# Side-chain swaps in a nanobody modelled against a dihydrofolate reductase family protein

The site on this dihydrofolate reductase family protein from a Geminicoccaceae bacterium posed a problem of mixed chemistry. Its helices and loops set hydrophobic side chains among arginines and exposed backbone groups, so a binder had to cover the nonpolar surface without burying unpartnered polar atoms. The binder was a 119-residue nanobody. None of these designs was made or assayed, and all structures and binding effects are predictions.

Target sequence: MNPRTTRFELLVVASADGFIGRRSGHNPSSWASPEEQHHFLASVDRADWSFMGRRTDEEAPREDRRRVIFSTSASGLDWCSPTRLRVDPRSTGIEAMIEAIGTRHPARNCLVLGGTRVHDWFLARALIDRVVLTIEPVRFGSGMPIVSNIGGEPDAVMRRLGFRRTDSRKLNAGGTRLETFEPAGSQRIDPDRSY

Starting nanobody: QVQLVESGGGLVQAGGSLRLSCGASGTNLGFLIAGWYRQASGKQRELVASITSYGSTNYADSVKGRFTISRDNAKNTVYLQMNSLKPEDTAVYYCKAILYQDFTLRDYWGQGTQVTVSS

The predicted pose of the binder on its target:
């Protein structure tokens, strides 16, 4: 286990049946509640950097935000602007990414945004320190899962991934819930990890 | 392509111990969830133990307190320490893992390793 000072928070909105969209490119701005959208924007404003997939960046481009963009077409550490780094996650490790962005702005509290493949990358490496999950009271039936190869309702998915719920509250009268999760087992014997 | 290779099976007396290993071939891998299943002759395959990338474990009731699943991320290896073995633990043990490689998660199964516990 590597001691790390950067904290990663997975910020995700899902349907009640565990989908982050009906298909690739189904942007939450078209289906998530106003309360979730306000929560999302506030979270992005507070974070040092946001990690996301190329399609997520292209569907909601923001030149004024600090972004690390996963793209298999990137060549090395490819700065598109002072605040936007493209990187191929197949050939670049998280430590190199953190080092690179740290030269431009502190990288202490970072968000992990969509999509599913970015979630897969971080979760498979046990890099997520906290999950903030908004559950909208809609059911898609099929679509893009929170994480590949694991389906089901969001709470069950989080438990199967080894997280425990630490908070749950309603965001609105329509039934939107905001839940937080933390790893149940990865906290032992890592005295150098900073949050 | 990624292959899961089990080792450590064999014949052991009741009350004995065995340690199963499951190694994943390949580079730049991440184990999202890995586990051990077993299938006794004439029975359905059943989950024995699983472990997540965060270290959370789950065990079948029949093995709690006797078996321990663990992993070594640097070696891409998952272990099952089996203590206090009983004849009813006799089965083919299969490693299963959900592995990340090349920006993709996929399910993999090993070929199985026989564990036989004599009375």
């Amino acid at each position: 286990m590597n001691p790390r000072t950067t904290r990663f928070e997975l910020l995700v909105v899902a349907s009640a049946d565990g989908f982050i969209g009906r298909r690739s490119g189904h942007n939450p701005s078209s289906w998530a509640s106003p309360e979730e959208q306000h929560h999302f924007l506030a979270s992005v404003d507070r974070a040092d950097w946001s990690f996301m997939g190329r399609r997520t960046d292209e569907e909601a481009p923001r030149e004024d935000r600090r972004r690390v963009i996963f793209s298999t077409s990137a060549s090395g550490l490819d700065w598109c602007s002072p605040t936007r780094l493209r990187v191929d996650p197949r050939s670049t490790g998280i430590e190199a990414m953190i080092e690179a962005i740290g030269t431009r702005h502190p990288a202490r509290n970072c968000l992990v945004l969509g999509g599913t493949r970015v979630h897969d990358w971080f979760l498979a490496r046990a890099l997520i320190d906290r999950v903030v999950l908004t559950i909208e009271p809609v059911r898609f039936g099929s679509g893009m899962p929170i994480v590949s190869n694991i389906g089901g309702e969001p709470d069950a998915v989080m438990r199967r991934l080894g997280f425990r719920r630490t908070d749950s509250r309603k965001l609105n009268a329509g039934g939107t819930r905001l839940e937080t999760f933390e790893p149940a087992g990865s906290q032992r014997i890592d005295p150098d990890r900073s949050y | 392509q990624v292959q899961l290779v089990e080792s450590g099976g064999g014949l052991v007396q009741a009350g004995g111990s065995l340690r199963l290993s499951c190694g994943a071939s390949g580079t730049n891998l991440g184990f999202l969830i890995a586990g051990w299943y077993r299938q006794a002759s004439g029975k359905q395959r059943e989950l024995v133990a699983s472990i997540t990338s965060y270290g959370s474990t789950n065990y079948a009731d029949s093995v709690k307190g006797r078996f321990t699943i663990s992993r070594d991320n640097a070696k891409n290896t998952v272990y099952l320490q089996m203590n206090s073995l009983k004849p009813e633990d006799t089965a083919v043990y299969y490693c299963k893992a959900i592995l990340y490689q090349d920006f993709t998660l996929r399910d993999y199964w090993g070929q199985g390793t026989q564990v036989t516990v004599s009375s």

Residues were numbered sequentially along each chain, not by an antibody scheme. Initially, Leu32 and Ile33 of the binder's CDR1 lay against target Ile150, CDR2 spanned target Leu123 to Ile128 and Leu161 to Phe163, and CDR3 followed the target helix carrying Arg117 and Trp121. Each mutant was built from and compared with the baseline, the best design up to that point.

## 1. T52F and D102T

With T52F and D102T, the binder's predicted hold on the target loosened. In CDR2, Thr52 had touched target Leu161, and the phenylalanine also reached Ile150 and Arg160. Position 102 in CDR3 stayed at the fringe, near target Arg90. Despite new hydrogen bonds from CDR1, binder Leu32 left target Leu161 and binder Asp107 lost its hydrogen bond to target Asn149. The ring may have disturbed its neighbors, but the swaps were not separated. Neither was kept.

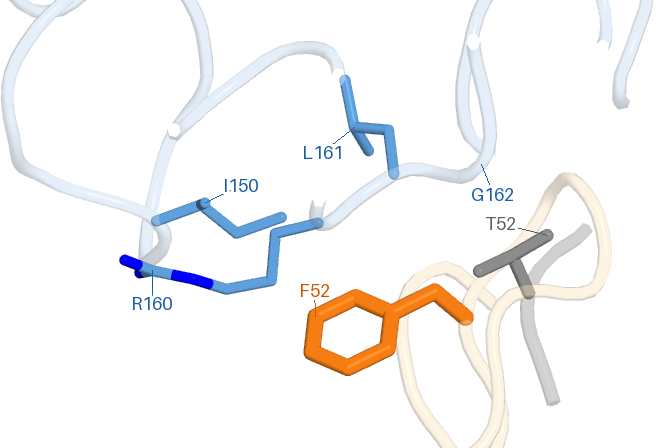
Close-up of T52F with target Ile150, Arg160, Leu161 and Gly162, showing the old side chain in gray, the new one in orange and target residues in blue. Only one of the repeated predictions is pictured each time, with dashes for its possible hydrogen bonds; the text follows the consensus of the predictions, so the two can differ.

## 2. Y100L

If Y100L were made, binding would probably be improved. Tyr100 in CDR3 had spread across Asp120, Trp121, Ala124 and Arg125 of the target helix, whereas leucine touched only Trp121 and Ala124, the nonpolar ones. Binder Leu32 gained target Val147, and binder Thr52 and Tyr54 formed hydrogen bonds to the target backbone. The smaller side chain plausibly let the other loops settle. This mutant became the baseline.

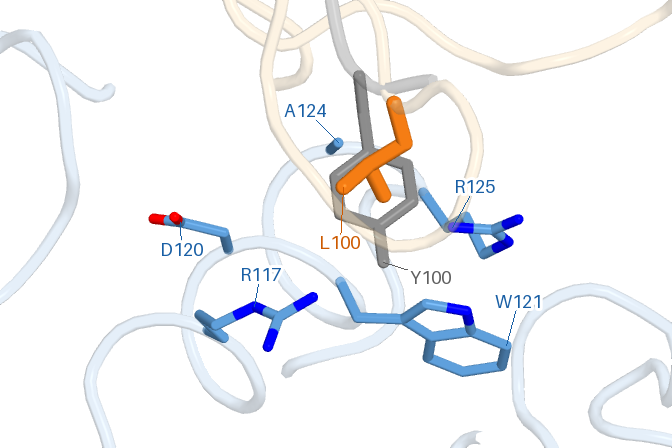
Y100L beside target Arg117, Asp120, Trp121, Ala124 and Arg125.

## 3. S53A

The predicted effect of S53A on binding was essentially null. Ser53 in CDR2 had hydrogen-bonded to the backbone of target Leu123 and touched Ala124. Alanine gave up that bond and rested on target Ala126, and a few contacts elsewhere lapsed. The hydroxyl therefore appeared dispensable. The baseline was unchanged.

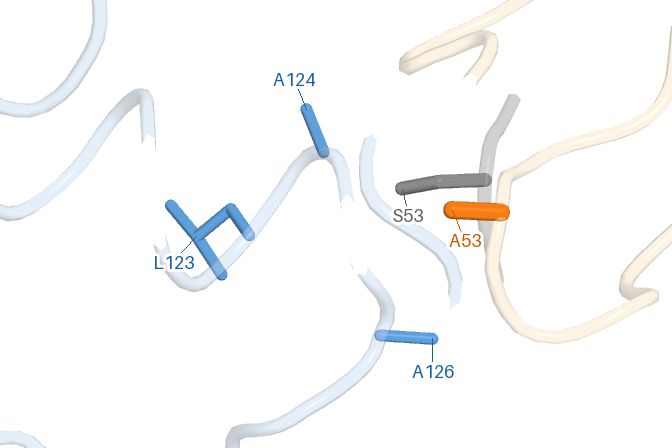
S53A with target Leu123, Ala124 and Ala126.

## 4. N58L

Upon N58L, the complex was predicted to form about as readily. Asn58 in CDR2 had made no lasting contact. Leucine reached target Arg160, while binder Phe103 lost target Thr72. Contact with a flexible arginine at the margin probably offered little, and the swap was dropped.

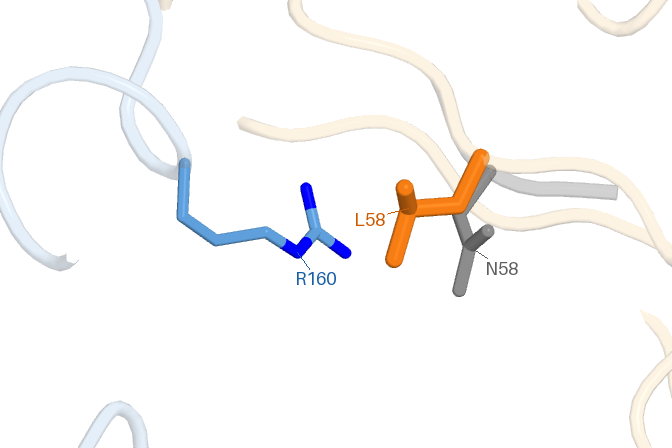
N58L and target Arg160.

## 5. D102S

D102S was flagged as probably neutral for affinity. Binder Asp102 had leaned on target Arg90, and serine only grazed Arg90 and Arg117. Although a carboxylate suits an arginine, this pairing apparently contributed little, perhaps because water competed for both. Asp102 stayed.

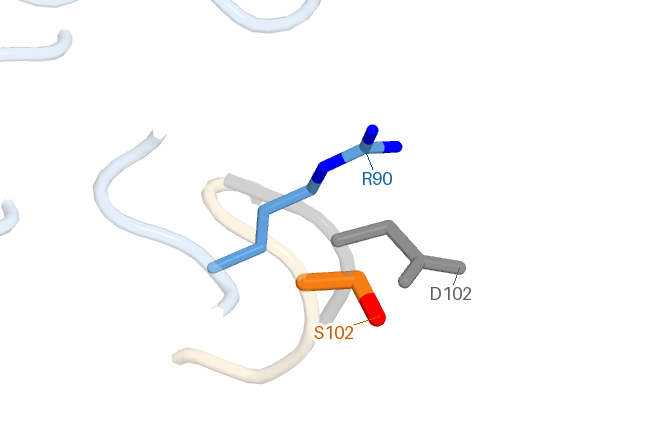
D102S and target Arg90.

## 6. L100K and D102T

With L100K and D102T, the predicted hold weakened sharply. The binder could no longer be placed reliably, so no new contacts could be read. Lysine put a positive charge where leucine had covered target Trp121 and Ala124, near Arg125, and threonine removed a negative charge beside target Arg90. The tolerance of serine at 102 made lysine the likelier cause, though it was not tried alone. Both were discarded.

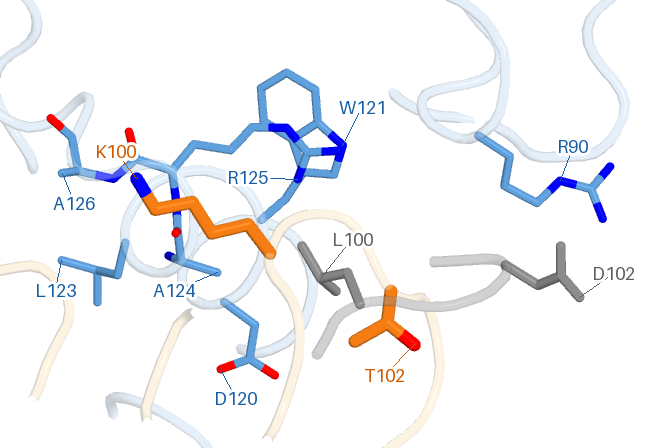
L100K and D102T laid onto the earlier design's pose, with target Arg90, Asp120, Trp121, Ala124 and Arg125 among the residues drawn.

## 7. L105Y

If L105Y were made, binding would probably be severely compromised. Leu105 in CDR3 had touched target Asp120, and tyrosine added Ser148 and Asn149. Binder Asn28 gained hydrogen bonds, but binder Leu32 lost target Leu123 and Val147, and the backbone of binder Phe103 lost its bond to target Arg117. The larger ring seemed to win local contacts at the expense of more valuable ones. Leu105 was retained.

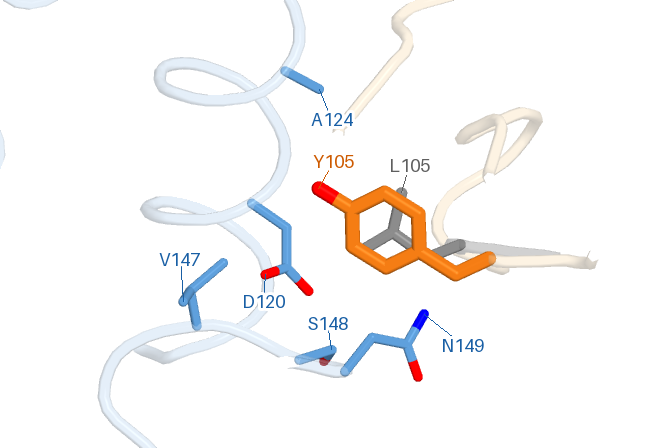
L105Y with target Asp120, Ala124, Val147, Ser148 and Asn149.

## 8. L32D

The computed effect of L32D on binding was strongly unfavorable. Leu32 in CDR1 had nestled among target Leu123, Ala124 and Val147, and the aspartate mutant yielded no dependable binding geometry. A carboxylate in that nonpolar patch would presumably shed water without finding a partner. The swap was rejected.

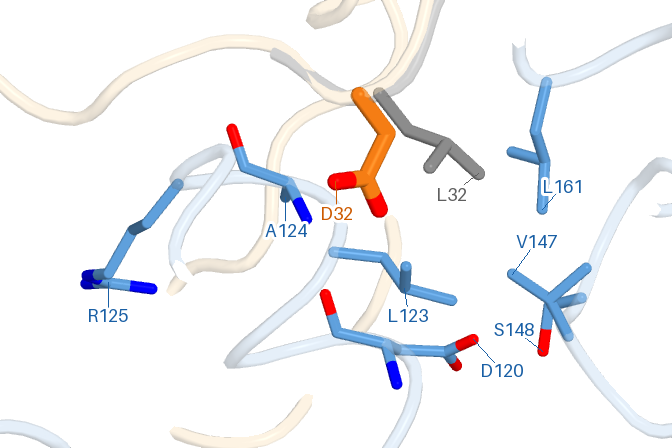
L32D laid onto the earlier design's pose, with surrounding target residues including Leu123, Ala124, Val147 and Leu161.

## 9. Y54L and F103W

Upon Y54L and F103W, the modelled complex formed about as readily as before. Tyr54 in CDR2 had hydrogen-bonded to the backbone of target Leu127 and Ile128. Leucine lost both bonds but still met target Ala126, Phe163 and Pro183. In CDR3, tryptophan kept most of Phe103's contacts, including target Phe70, Pro89 and Trp121, and added a hydrogen bond to the backbone of target Arg117. Either both swaps were tolerated or one offset the other. Neither was carried forward.

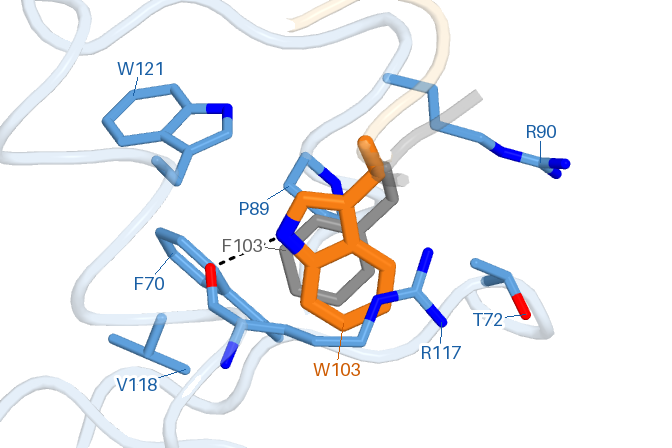
F103W among target Phe70, Thr72, Pro89, Arg90, Arg117, Val118 and Trp121.

## 10. T52H

T52H was flagged for a large predicted loss of affinity. Binder Thr52 had touched target Leu161 and hydrogen-bonded to its backbone. Histidine bonded to the backbone of target Arg160 instead, the binder shifted, and its Phe103 lost target Thr72. Together with the earlier phenylalanine mutant, this suggested that a ring fitted poorly here. Thr52 stayed.

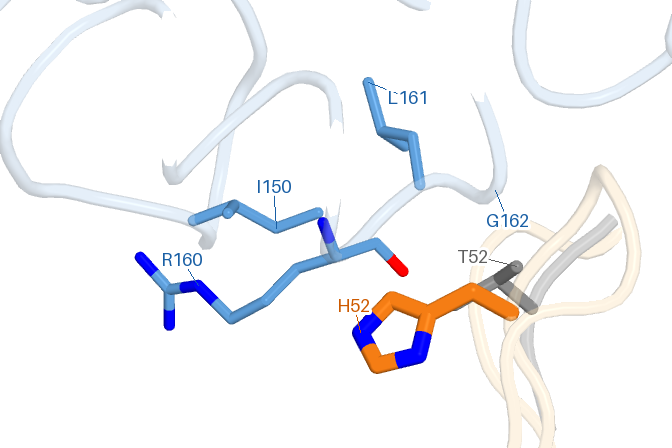
T52H with target Ile150, Arg160, Leu161 and Gly162.

## 11. T52I and S53Y

With T52I and S53Y, the binder's predicted grip loosened drastically, and no trustworthy placement emerged. The swaps removed the small polar side chains that had bonded to the backbone of target Leu161 and Leu123. Because alanine had been tolerated at 53, added bulk was a plausible cause, but the two effects could not be separated. The baseline stood.

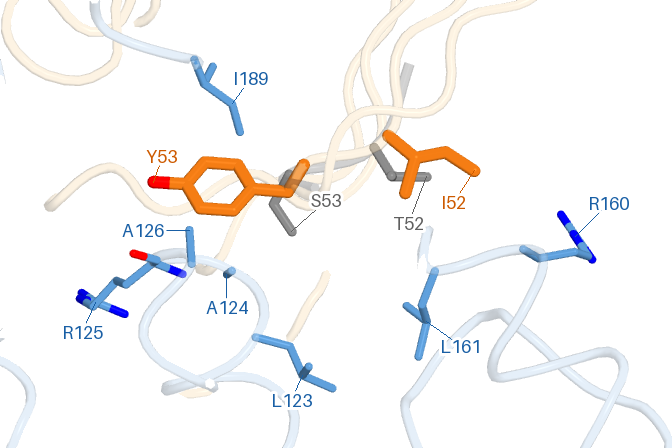
S53Y and T52I with nearby target residues, including Leu123, Ala124, Ala126, Arg160 and Leu161.

## 12. S56V

S56V would probably improve binding if it were made. Ser56 in CDR2 had hydrogen-bonded to the backbone of target Arg160, while valine lay against target Gly162. Glycine leaves the backbone open to a compact nonpolar group, which may have been worth more than an exposed hydrogen bond. Binder Leu100 gained target Asp120, but several other contacts lapsed, including Thr52's hydrogen bond, so the contacts explained the gain only partly. This mutant became the baseline.

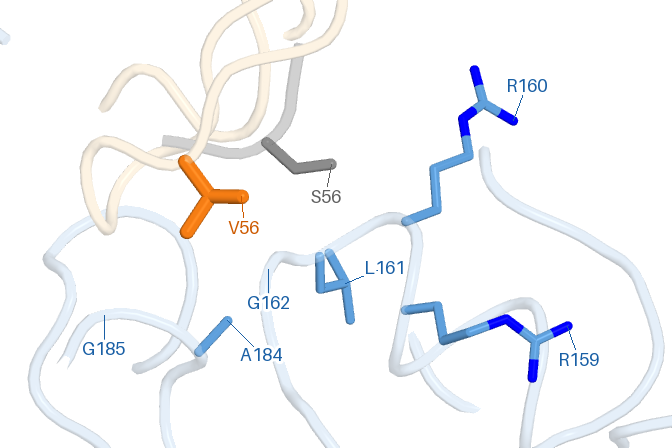
S56V beside target Arg159 to Gly162, Ala184 and Gly185.

## 13. S53L

The predicted effect of S53L on binding was highly unfavorable. Binder Ser53 had fitted against target Ala124 and Ala126 while bonding to the backbone of Leu123, and with leucine the complex could not be modelled with confidence. Alanine had lacked that bond without penalty, so size was the likely problem, as suspected for tyrosine. The swap was discarded.

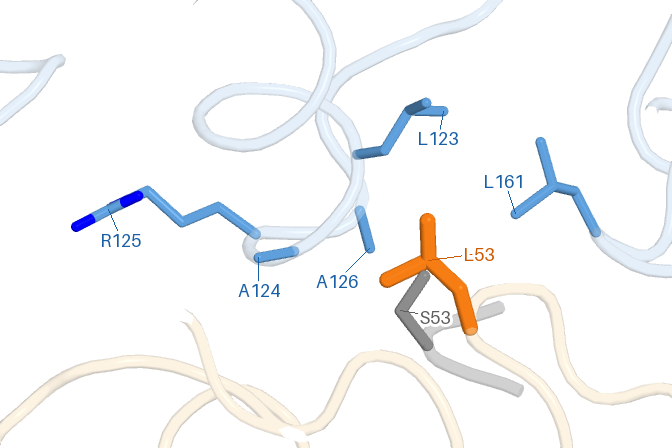
S53L with target Leu123 to Ala126 and Leu161.

## 14. Y54H

Upon Y54H, the complex was predicted to form less readily. Histidine preserved binder Tyr54's hydrogen bond to the backbone of target Ile128 and its contacts with Ala126, Phe163 and Pro183, but no longer nestled against Ile128. Leucine had also lost that contact, without a net penalty in its paired mutant, so histidine's polarity in a hydrophobic recess may have mattered more. Tyr54 was kept.

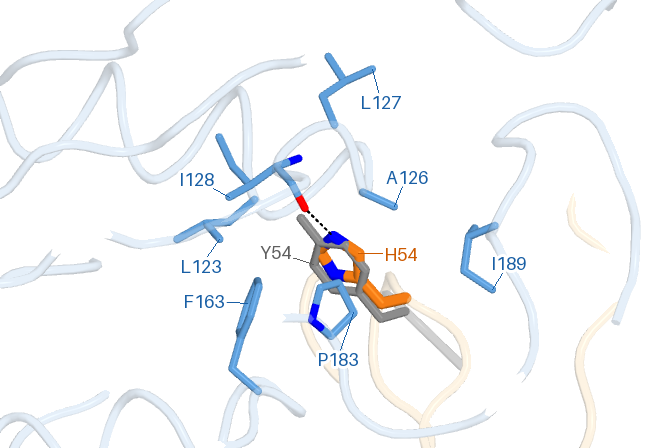
Y54H with target residues including Ala126, Ile128, Phe163 and Pro183.

## 15. L100F

L100F was flagged for a steep drop in predicted affinity. Binder Leu100 had touched target Asp120 and Trp121, and phenylalanine extended to Ala124 and Arg125, as the original tyrosine had. Binder Asp102 gained a salt bridge to target Arg90, while binder Phe103 lost target Val118. Both aromatics thus fared worse than leucine despite touching more of the helix, suggesting that a rigid ring sat poorly there. Leu100 stayed.

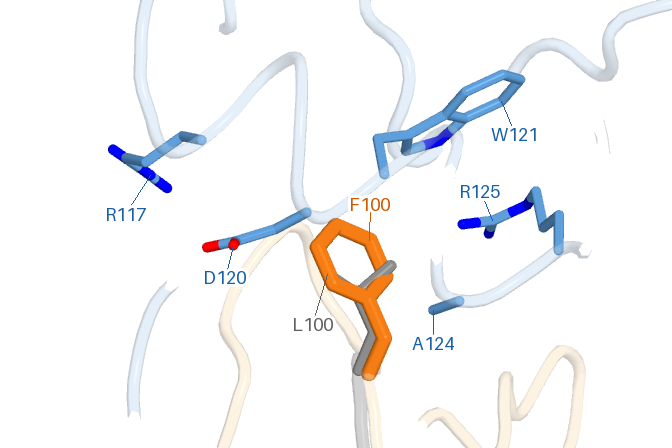
L100F against target Arg117, Asp120, Trp121, Ala124 and Arg125.

## 16. L100T and F103R

With L100T and F103R, the modelled hold became much looser. Thr100 exchanged leucine's contacts with target Asp120 and Trp121 for a hydrogen bond to Arg125. Arg103 lost target Arg90, Val118 and Trp121 and the backbone bond to Arg117, and it brought positive charge to a pocket flanked by arginines. Contacts with target Leu161 and Asn149 also lapsed. Either swap could have been responsible, and neither was kept.

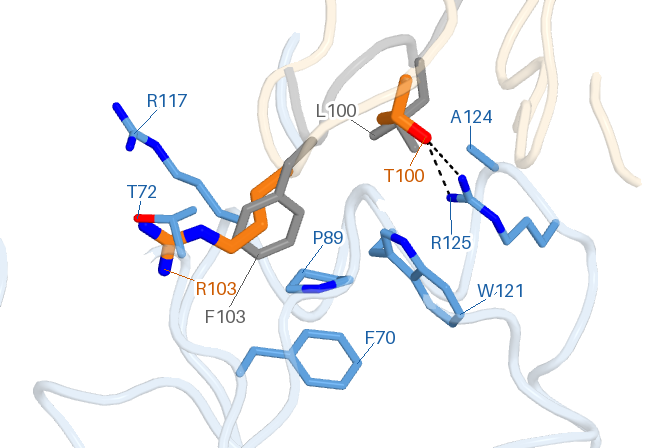
F103R and L100T with target residues including Phe70, Pro89, Arg117, Trp121 and Arg125.

## 17. S53A and L99I

If S53A and L99I were made together, binding would probably be improved. Binder Ala53 gave up the hydrogen bond to target Leu123 but stayed against Ala124 and Ala126. Neither leucine nor isoleucine at CDR3 position 99 made steady target contact. Binder Leu32 regained target Val147, and framework Asn73 bonded to the backbone of target Arg193. S53A alone had been neutral on an earlier baseline, so the gain could have come from Ile99 shaping the loop or from the combination with Val56; the contacts did not settle this. Both swaps were kept.

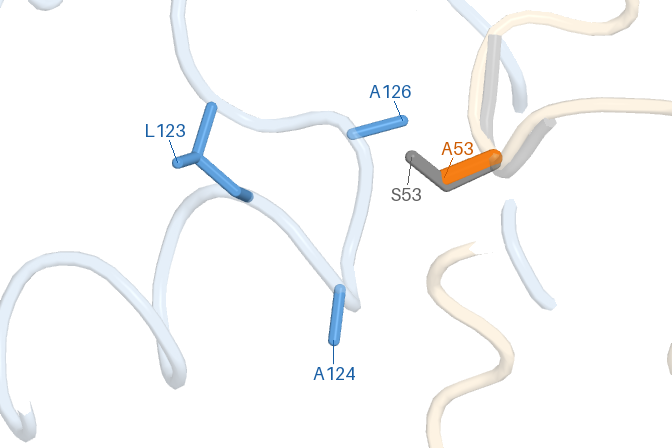
S53A beside target Leu123, Ala124 and Ala126.

## The final design

The best design carried S53A, S56V, L99I and Y100L and was predicted to bind far better than the starting nanobody. In its confidently modelled interface, framework residues Arg71, Asp72 and Asn73 also hydrogen-bonded to the target's C-terminal tail.

Final nanobody: QVQLVESGGGLVQAGGSLRLSCGASGTNLGFLIAGWYRQASGKQRELVASITAYGVTNYADSVKGRFTISRDNAKNTVYLQMNSLKPEDTAVYYCKAIILQDFTLRDYWGQGTQVTVSS

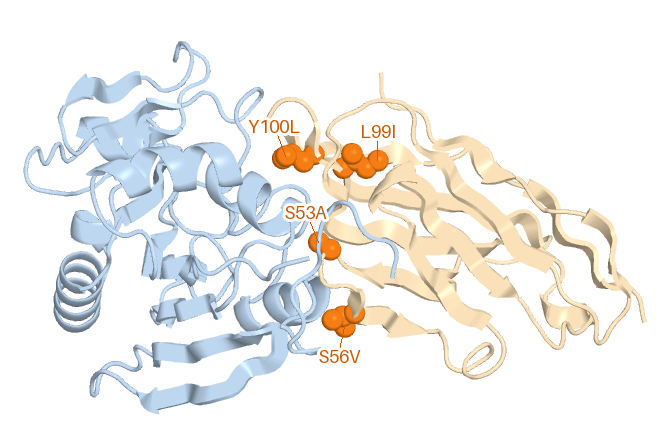
The final complex, with the target in pale blue, the binder in pale orange and side chains that differ from the start as orange spheres.

## What the predictions favored

The predictions favored hydrophobic side chains of closely matched size. Binder Leu32 covered the patch formed by target Leu123, Ala124, Val147, Ile150 and Leu161. Tyr54 occupied the recess at target Ile128, Phe163 and Pro183, and Phe103 the pocket at target Phe70, Pro89, Arg117 and Trp121; leucine and tryptophan, respectively, were tolerated there as a pair. Leucine was preferred at binder positions 100 and 105, along the target helix. CDR2 otherwise called for compact residues: threonine at 52 against target Leu161, alanine or serine at 53 against Ala124 and Ala126, and valine at 56 over Gly162. The single swaps at peripheral positions 58 and 102 mattered little.

The predictions argued against rings at binder positions 52, 100 and 105, bulk at 53, histidine at 54 and a negative charge at 32. Positive charge at 100 or 103 was also suspect, though seen only in paired swaps. Extra contacts or hydrogen bonds were a poor guide to predicted binding, and the favored side chains were those that appeared to fit without displacing their neighbors.